Researcher: The site on this DUF1330 domain-containing protein from Vibrio aestuarianus mixes greasy side chains with charged ones across helices, strands and loops. How can a nanobody cover the former without leaving the latter short of partners?

The target: MYEFLVGLEVSNDEVYSDYRSAMKPILKSFGGSFGFDFVVSEVLLSEVDDPINRVFTIRFPSQTAAEAFFSDSEYLKIKAQYFDASVSHTTIISSYEKAT

The starting nanobody, numbered sequentially rather than by an antibody scheme: QVQLVESGGGLVQPGGSLRLSCAASGSDSVFNVMGWYRQAPGEQRESVASMNKDGVTRYADSVKGRFTISRDNAKNTVALQMNSLKPEDTAVYYCHALLIAPYSIDYYWGQGTQVTVSS

Folding the sequences together gives this model.
Amino acid sequence: MYEFLVGLEVSNDEVYSDYRSAMKPILKSFGGSFGFDFVVSEVLLSEVDDPINRVFTIRFPSQTAAEAFFSDSEYLKIKAQYFDASVSHTTIISSYEKAT
Amino acid sequence: QVQLVESGGGLVQPGGSLRLSCAASGSDSVFNVMGWYRQAPGEQRESVASMNKDGVTRYADSVKGRFTISRDNAKNTVALQMNSLKPEDTAVYYCHALLIAPYSIDYYWGQGTQVTVSS
């Protein structure tokens, strides 16, 4: 399993919700899924200056599957239409491989 | 600053061949994925071929057996050998790179090179 711990600055909750609905079928087709998903009430400490108001984990069967998902033509259309319009900053807090 | 520069586009007759090249500058990191997308007039940009840093390739069904992607990780270059070209391969071809970096996932695009297949 390959997992990303992601922090976002979500600027438009409705458009971001549309992003999640549109991308989930594509994510599933690459064997991906969400794990934890939190709205952040307050950032007490951060290694980056950019704001974070949403934190989640997204996981894949392998790093190769993650690479394929993030490069997928249909995903990139959805990202451009919804994610880029609703997220002002993305922080990859960590990424790591787990034993299978 | 990362820049992707394509070369090798042009006009070719059906059944002909072209080789596209893309060189990346401004990064010391090996890109997780390098590849090629294309866009014909009035159409959406579509994936053509990609290769990750471990040599795993992906091809669009429409180009399998005709196109071959290769890459040099040390030089941060990717190439696309296009054989048996058809009029439907006519498009602007864009070099693409994906970097999974500390704190970010970065997407890079070249400015595109025109490929025209016409008699």
């Amino acid at each position: 399993m390959y997992e990303f711990l992601v922090g976002l600055e979500v600027s438009n909750d409705e458009v971001y919700s549309d992003y999640r609905s549109a991308m989930k079928p594509i994510l599933k087709s690459f064997g991906g899924s969400f794990g934890f998903d939190f709205v952040v009430s307050e950032v007490l400490l951060s290694e980056v200056d950019d704001p974070i108001n949403r934190v989640f984990t997204i996981r894949f069967p392998s790093q190769t599957a993650a690479e394929a998902f993030f490069s997928d033509s249909e995903y990139l259309k959805i990202k451009a239409q919804y994610f880029d319009a609703s997220v002002s900053h993305t922080t990859i807090i960590s990424s790591y491989e787990k034993a299978t | 600053q990362v820049q992707l520069v394509e070369s090798g586009g042009g006009l070719v007759q059906p059944g002909g061949s072209l080789r596209l090249s893309c060189a990346a500058s401004g990064s010391d990191s090996v890109f997780n994925v390098m590849g090629w997308y294309r866009q014909a007039p009035g159409e959406q940009r579509e994936s053509v071929a990609s290769m990750n840093k471990d040599g795993v390739t992906r091809y669009a069904d429409s180009v399998k057996g005709r196109f071959t992607i290769s890459r040099d990780n040390a030089k941060n270059t990717v190439a696309l050998q296009m054989n048996s070209l058809k009029p439907e391969d006519t498009a602007v071809y864009y070099c693409h790179a994906l970097l999974i970096a500390p704190y970010s996932i970065d997407y890079y695009w070249g400015q595109g090179t025109q490929v025209t297949v016409s008699s």

Modeller: All structures and binding effects here are model predictions, and experiments might show something different.

Researcher: The first design changes the binder's V to L at position 33, in CDR1, and I to L at position 100, in CDR3. V33 rests on target E67, and I100 on target F4. True or false: this costs binding.

Modeller: False; it is predicted to gain binding and becomes the current lead. L33 only grazes the target, but L100 reaches Q63 as well as F4. Binder H96 gains a hydrogen bond to S71, and L98 meets E67. Leucine's different branching may improve the fit, though neither substitution is isolated.

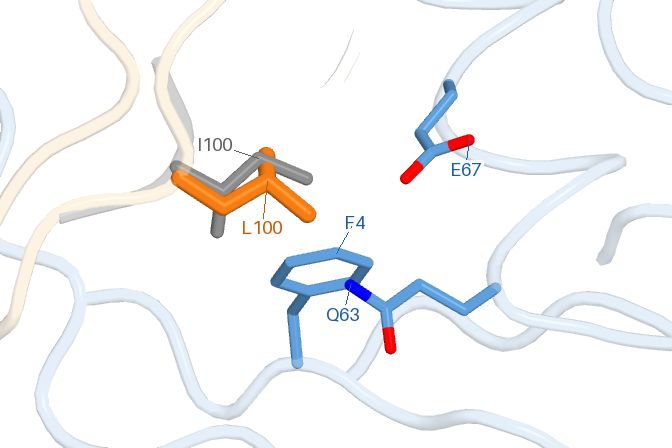
I to L at position 100 near F4, Q63 and E67, with the old side chain gray, the new one orange and target residues blue. Here and below, any dashes link polar atoms that lie close in one sampled model; a bond that most other predictions lack is treated as absent in the text.

Researcher: Consider Y to I at position 103 and Y to D at position 107, both in CDR3. Y103 hydrogen-bonds to target E47, touches V48 and pairs backbones with I92. Y107 lies against target F70, L76 and K79. Worth it?

Modeller: Probably not; binding is predicted to fall sharply. No reliable pose emerges. Losing aromatic surface while putting a charge beside F70 could explain it.

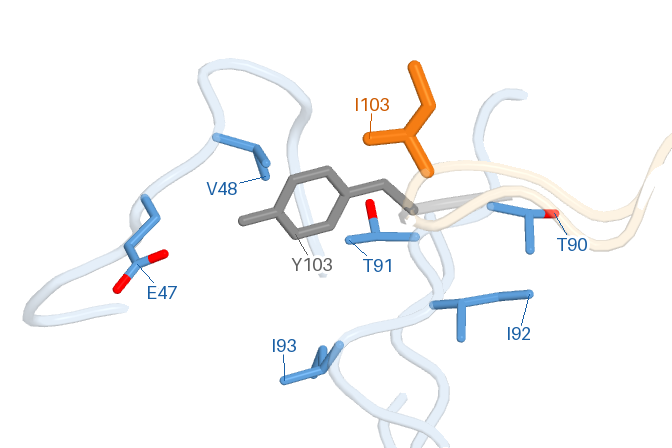
Y to I at position 103, near target E47, V48 and I92.

Researcher: What happens with P to R at position 102 and I to M at position 105? In CDR3, P102 brushes target I92, while I105 contacts F70 and I92.

Modeller: Predicted binding goes up, making this the current lead. R102 forms a salt bridge with target E47, and M105 lies against F4 and F70. Charge pairing and methionine's flexible reach may both help.

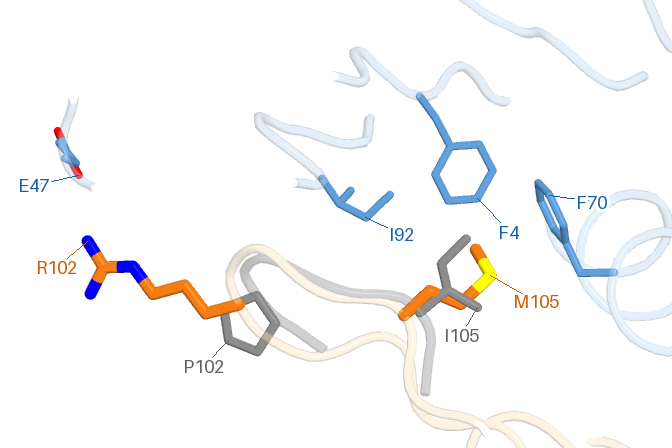
P to R at position 102 and I to M at position 105, near target E47, F4 and F70.

Researcher: Evaluate H to S at position 96 with L to F at position 98, in CDR3. H96 hydrogen-bonds to target S71, and L98 touches E67. Better, worse or equivalent?

Modeller: About equivalent in the predictions, so the current lead stays. S96 has no lasting contact, F98 meets target F70, and CDR2 loses contacts with T64. Gains and losses may cancel.

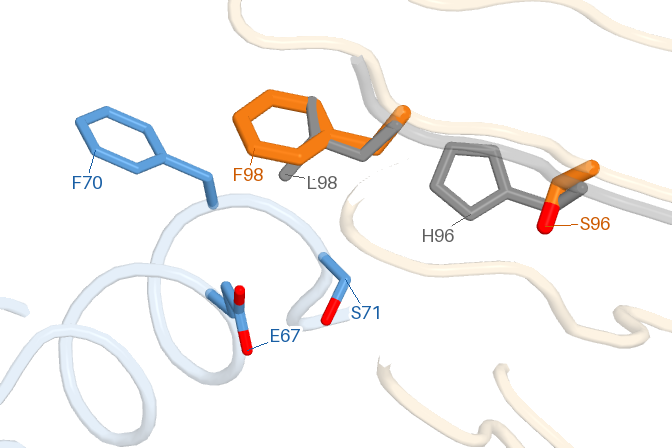
H to S at position 96 and L to F at position 98, near target E67, F70 and S71.

Researcher: Take V to D at position 56 and Y to K at position 107. V56, in CDR2, touches target T64. Y107 hydrogen-bonds to F70's backbone and leans on F70, L76 and K79. True or false: binding suffers.

Modeller: True, a large loss is predicted. D56 hydrogen-bonds to T64, and K107 retains F70 but leaves L76 and K79. Pulling either new charge out of water may cost more than its contacts repay.

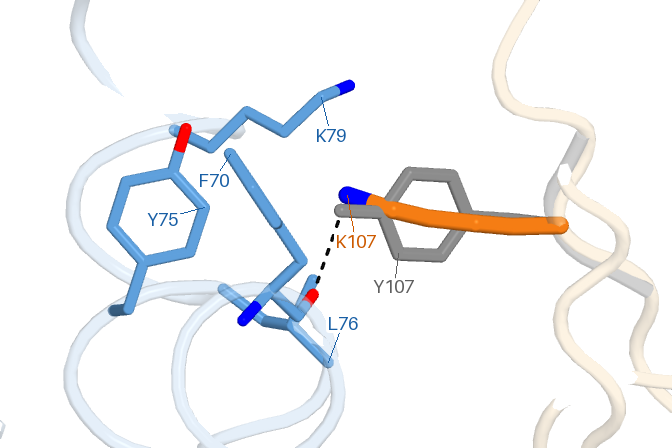
Y to K at position 107, near target F70, L76 and K79.

Researcher: Is L to K at position 98 worthwhile, with S to T at position 104? L98 contacts target E67, and S104, also in CDR3, skims I92.

Modeller: Probably not; expected binding drops steeply, with no dependable pose. Lysine might seem to suit E67, but its charge could end up buried near F70. Threonine's branch may also disturb the loop.

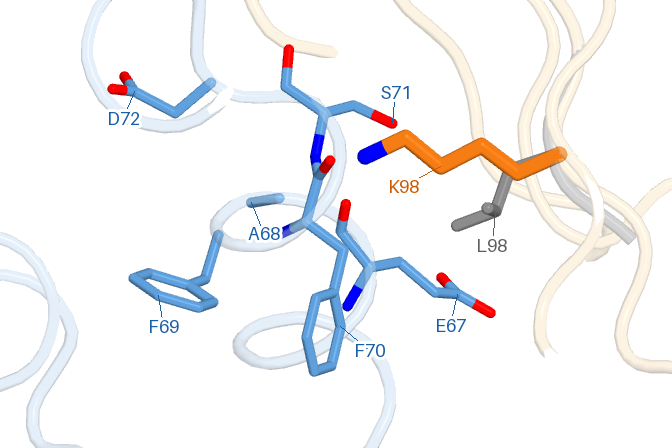
L to K at position 98, overlaid on the earlier design's pose, near target E67 and F70.

Researcher: What follows from Y to V at position 103 and Y to I at position 107? Y103 now engages target E47, V48, I92 and I93, and Y107 still meets F70, L76 and K79.

Modeller: Binding likely falls a long way, and the model cannot place the binder confidently. Hydrophobicity alone seems insufficient, since these shorter side chains lack tyrosine's ring and hydroxyl.

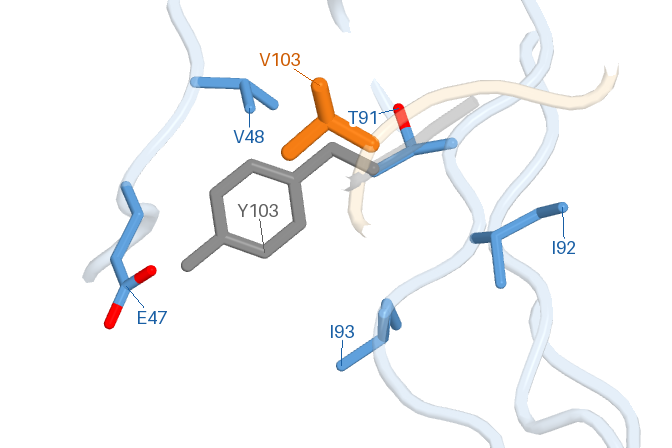
Y to V at position 103, near target E47, V48 and I93.

Researcher: How would you rate L to V at position 33 with L to I at position 100, restoring the starting residues? L33 grazes target E67 and S71, while L100 touches F4 and Q63.

Modeller: Roughly equivalent by prediction, so the leucines stay. V33 contacts E67, I100 keeps F4, and binder N32 hydrogen-bonds to E67 as H96 lets go of S71. The earlier advantage of the leucines may depend on their surroundings.

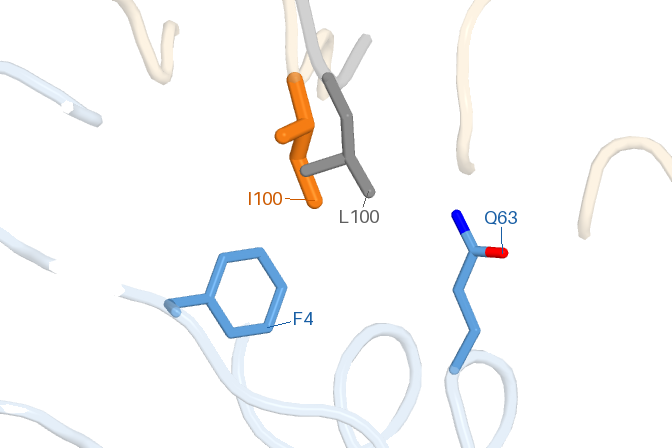
L to I at position 100, near target F4 and Q63.

Researcher: True or false: L to N at position 98 with Y to E at position 103 weakens binding. L98 rests on target E67, and Y103 spans E47, V48, I92 and I93.

Modeller: True, and the predicted loss is large. No pose is trustworthy. Glutamate could repel target E47, while asparagine gives up greasy surface.

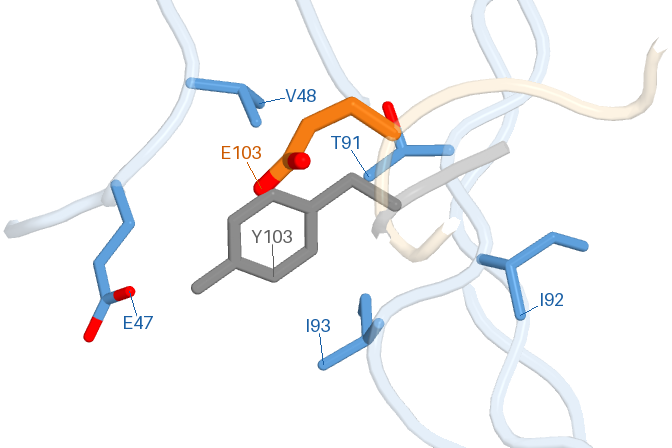
Y to E at position 103, overlaid on the earlier design's pose, near target E47 and V48.

Researcher: What about N to Y at position 32 and H to P at position 96? N32, in CDR1, touches target E67, and H96 hydrogen-bonds to S71. Worth making?

Modeller: Probably not; computed binding is far worse, without a credible pose. Serine at 96 is tolerated alongside F98, so the lost hydrogen bond seems an insufficient explanation. Proline may distort the backbone, or tyrosine may crowd the interface.

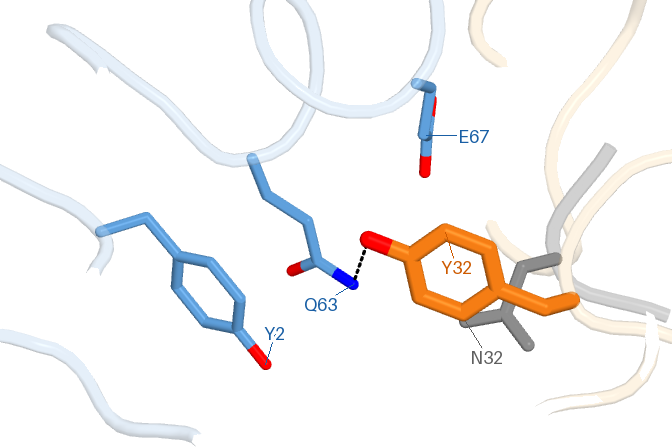
N to Y at position 32, near target Y2, Q63 and E67.

Researcher: Where does binding go with Y to I at position 103 and S to K at position 104? Y103 holds target E47, V48, I92 and I93, and S104 brushes I92.

Modeller: It likely goes far down. I103 preserves the backbone pairing with I92 and touches V48, but loses E47 and I93. K104 still only skims I92. Backbone pairing apparently cannot carry this stretch alone, though lysine may share the blame.

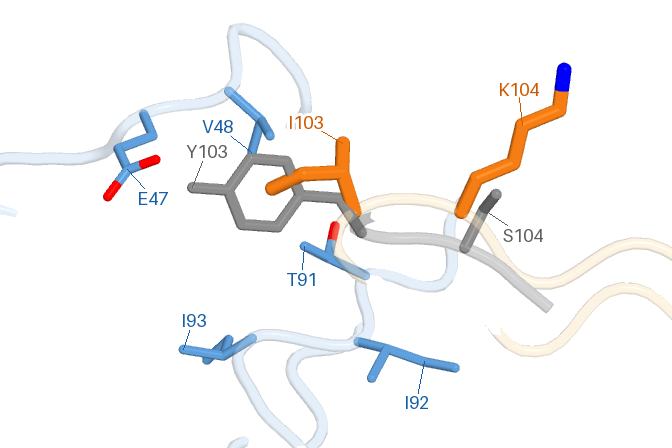
Y to I at position 103 and S to K at position 104, near target E47, V48 and I92.

Researcher: Evaluate N to S at position 52 with Y to S at position 103. N52, in CDR2, hydrogen-bonds to target T64 and E67, while Y103 bridges E47 and the I92 strand.

Modeller: A much worse binder is predicted. Both serines make only glancing contact, and R102 loses its salt bridge to target E47. Serine is probably too short to replace either residue.

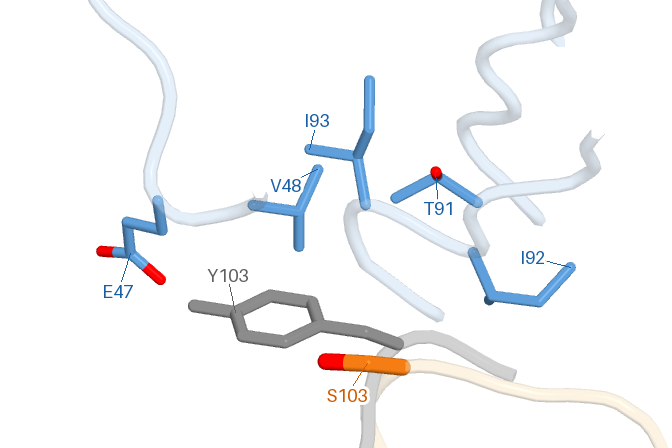
Y to S at position 103, near target E47, V48 and I92.

Researcher: True or false: L to D at position 100 with Y to F at position 103 costs binding. L100 touches target F4 and Q63, and Y103 hydrogen-bonds to E47.

Modeller: True, heavily so in the predictions, with no convincing pose. Phenylalanine lacks the hydroxyl, but aspartate beside F4 could be damaging enough alone, so the hydroxyl's value remains unsettled.

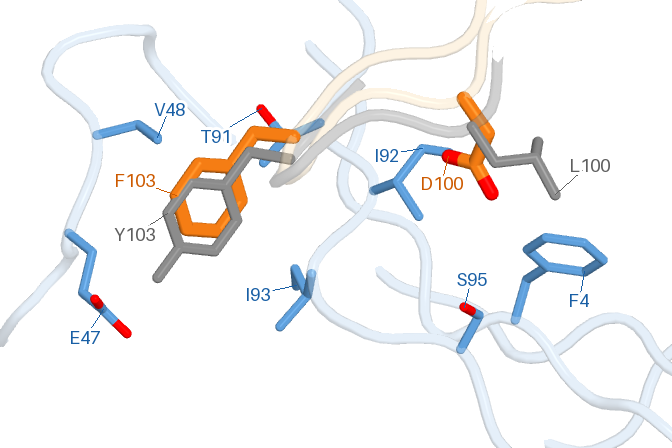
L to D at position 100 and Y to F at position 103, near target F4, E47 and V48.

Researcher: Would L to I at position 98 and S to D at position 104 pay off? L98 meets target E67, and S104 lightly touches I92.

Modeller: Probably not; modelled binding falls sharply. I98 shifts to target F70, and D104 grazes H89, T90 and I92. Binder V56 and H96 lose their contacts, as they do with F98 and S96 at no clear cost, so the contacts leave this drop unexplained.

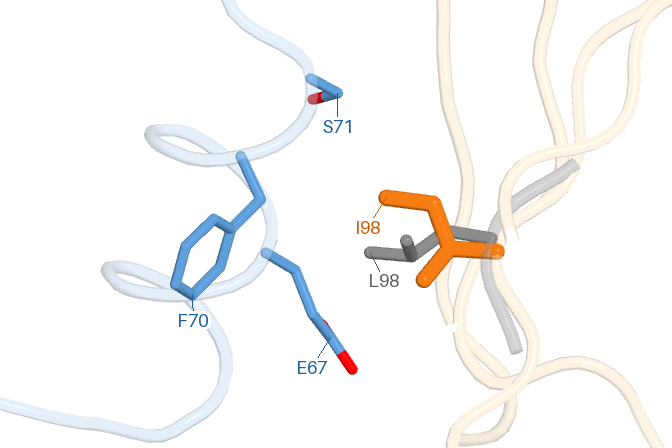
L to I at position 98, near target E67, F70 and S71.

Researcher: What happens with L to P at position 33 and M to I at position 105? L33 skims target E67 and S71, and M105 sits against F4 and F70.

Modeller: Binding likely drops a great deal, and the pose becomes uncertain. Earlier designs accommodate I105, making proline's constraint on CDR1 the likelier cause.

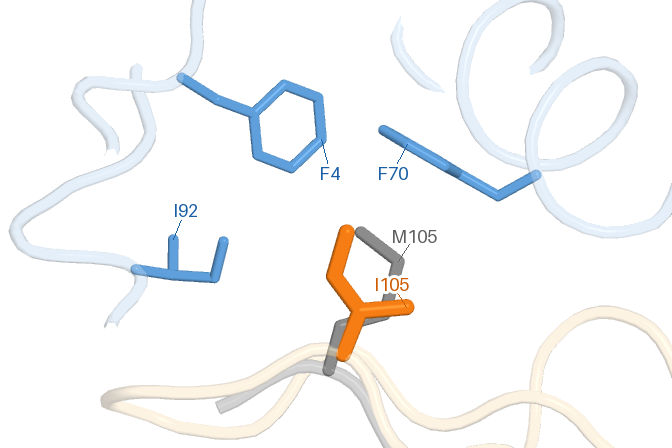
M to I at position 105, near target F4, F70 and I92.

Researcher: Assess D to S at position 28 with Y to H at position 107. D28, in CDR1, has no stable target contact. Y107 hydrogen-bonds to F70's backbone and touches F70, L76 and K79.

Modeller: A better binder by prediction, and the new current lead. S28 also stays clear of the target. H107 retains the hydrogen bond but sheds the packing, while L33 settles on E67 and Y103 adds T91. A compact, largely neutral ring may fit well, or removing D28's charge may help near this acidic site. The contacts do not decide it.

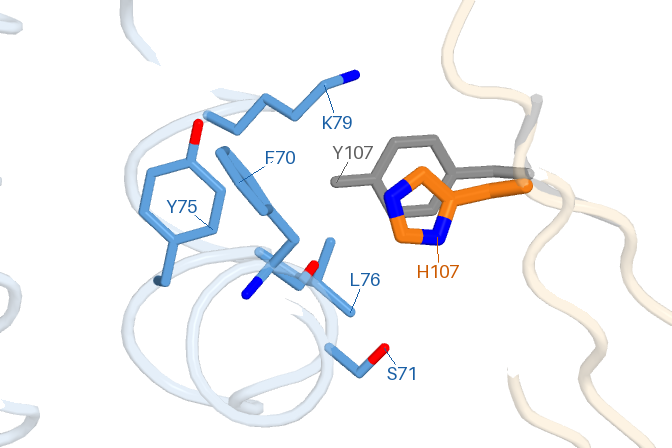
Y to H at position 107, near target F70, L76 and K79.

Researcher: True or false: L to I at position 33 with L to D at position 98 costs binding. Both leucines rest on target E67.

Modeller: True; a severe loss is expected, with no reliable pose. Aspartate could repel E67, though isoleucine's part is unknown.

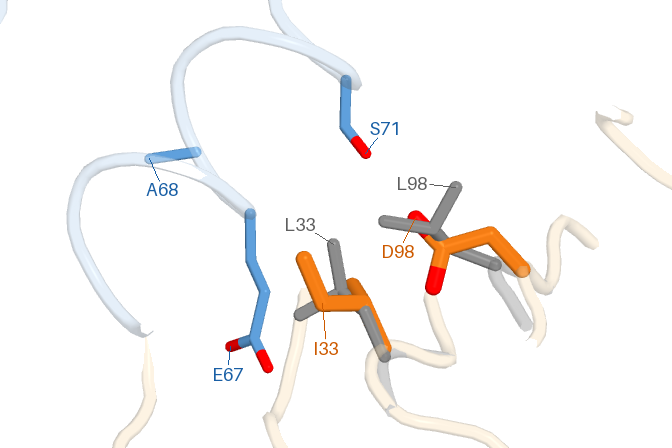
L to I at position 33 and L to D at position 98, overlaid on the earlier design's pose, near target E67, A68 and S71.

Researcher: Which design is best overall?

Modeller: The one carrying S28, L33, L100, R102, M105 and H107. It is predicted to bind far better than the start, with a confident interface.

Its sequence: QVQLVESGGGLVQPGGSLRLSCAASGSSSVFNLMGWYRQAPGEQRESVASMNKDGVTRYADSVKGRFTISRDNAKNTVALQMNSLKPEDTAVYYCHALLLARYSMDHYWGQGTQVTVSS

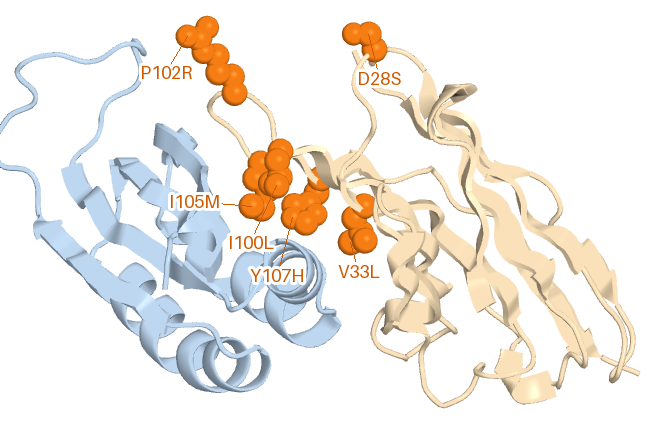
The final complex, with the target pale blue, the binder pale orange and side chains changed from the start as orange spheres.

Researcher: What does this target want from a binder?

Modeller: The predictions favor nonpolar side chains at binder positions 100 and 105, covering target F4 and F70, with leucines at 33 and 98 against E67. They favor tyrosine at 103, joining E47 and V48 to backbone pairing with I92, and histidine or tyrosine at 107 to hydrogen-bond with F70's backbone. Arginine at 102 may help near E47, though its salt bridge is absent from the final interface.

Binder N52 supplies hydrogen bonds to target T64 and E67, while framework Y37, Q44, S47 and W109 hold the stretch from S71 to K77.

The predictions disfavor replacing Y103, putting charges at 56, 98, 100, 104 or 107, and proline at 33 or 96. Every substitution comes paired with another, so each individual preference remains an inference.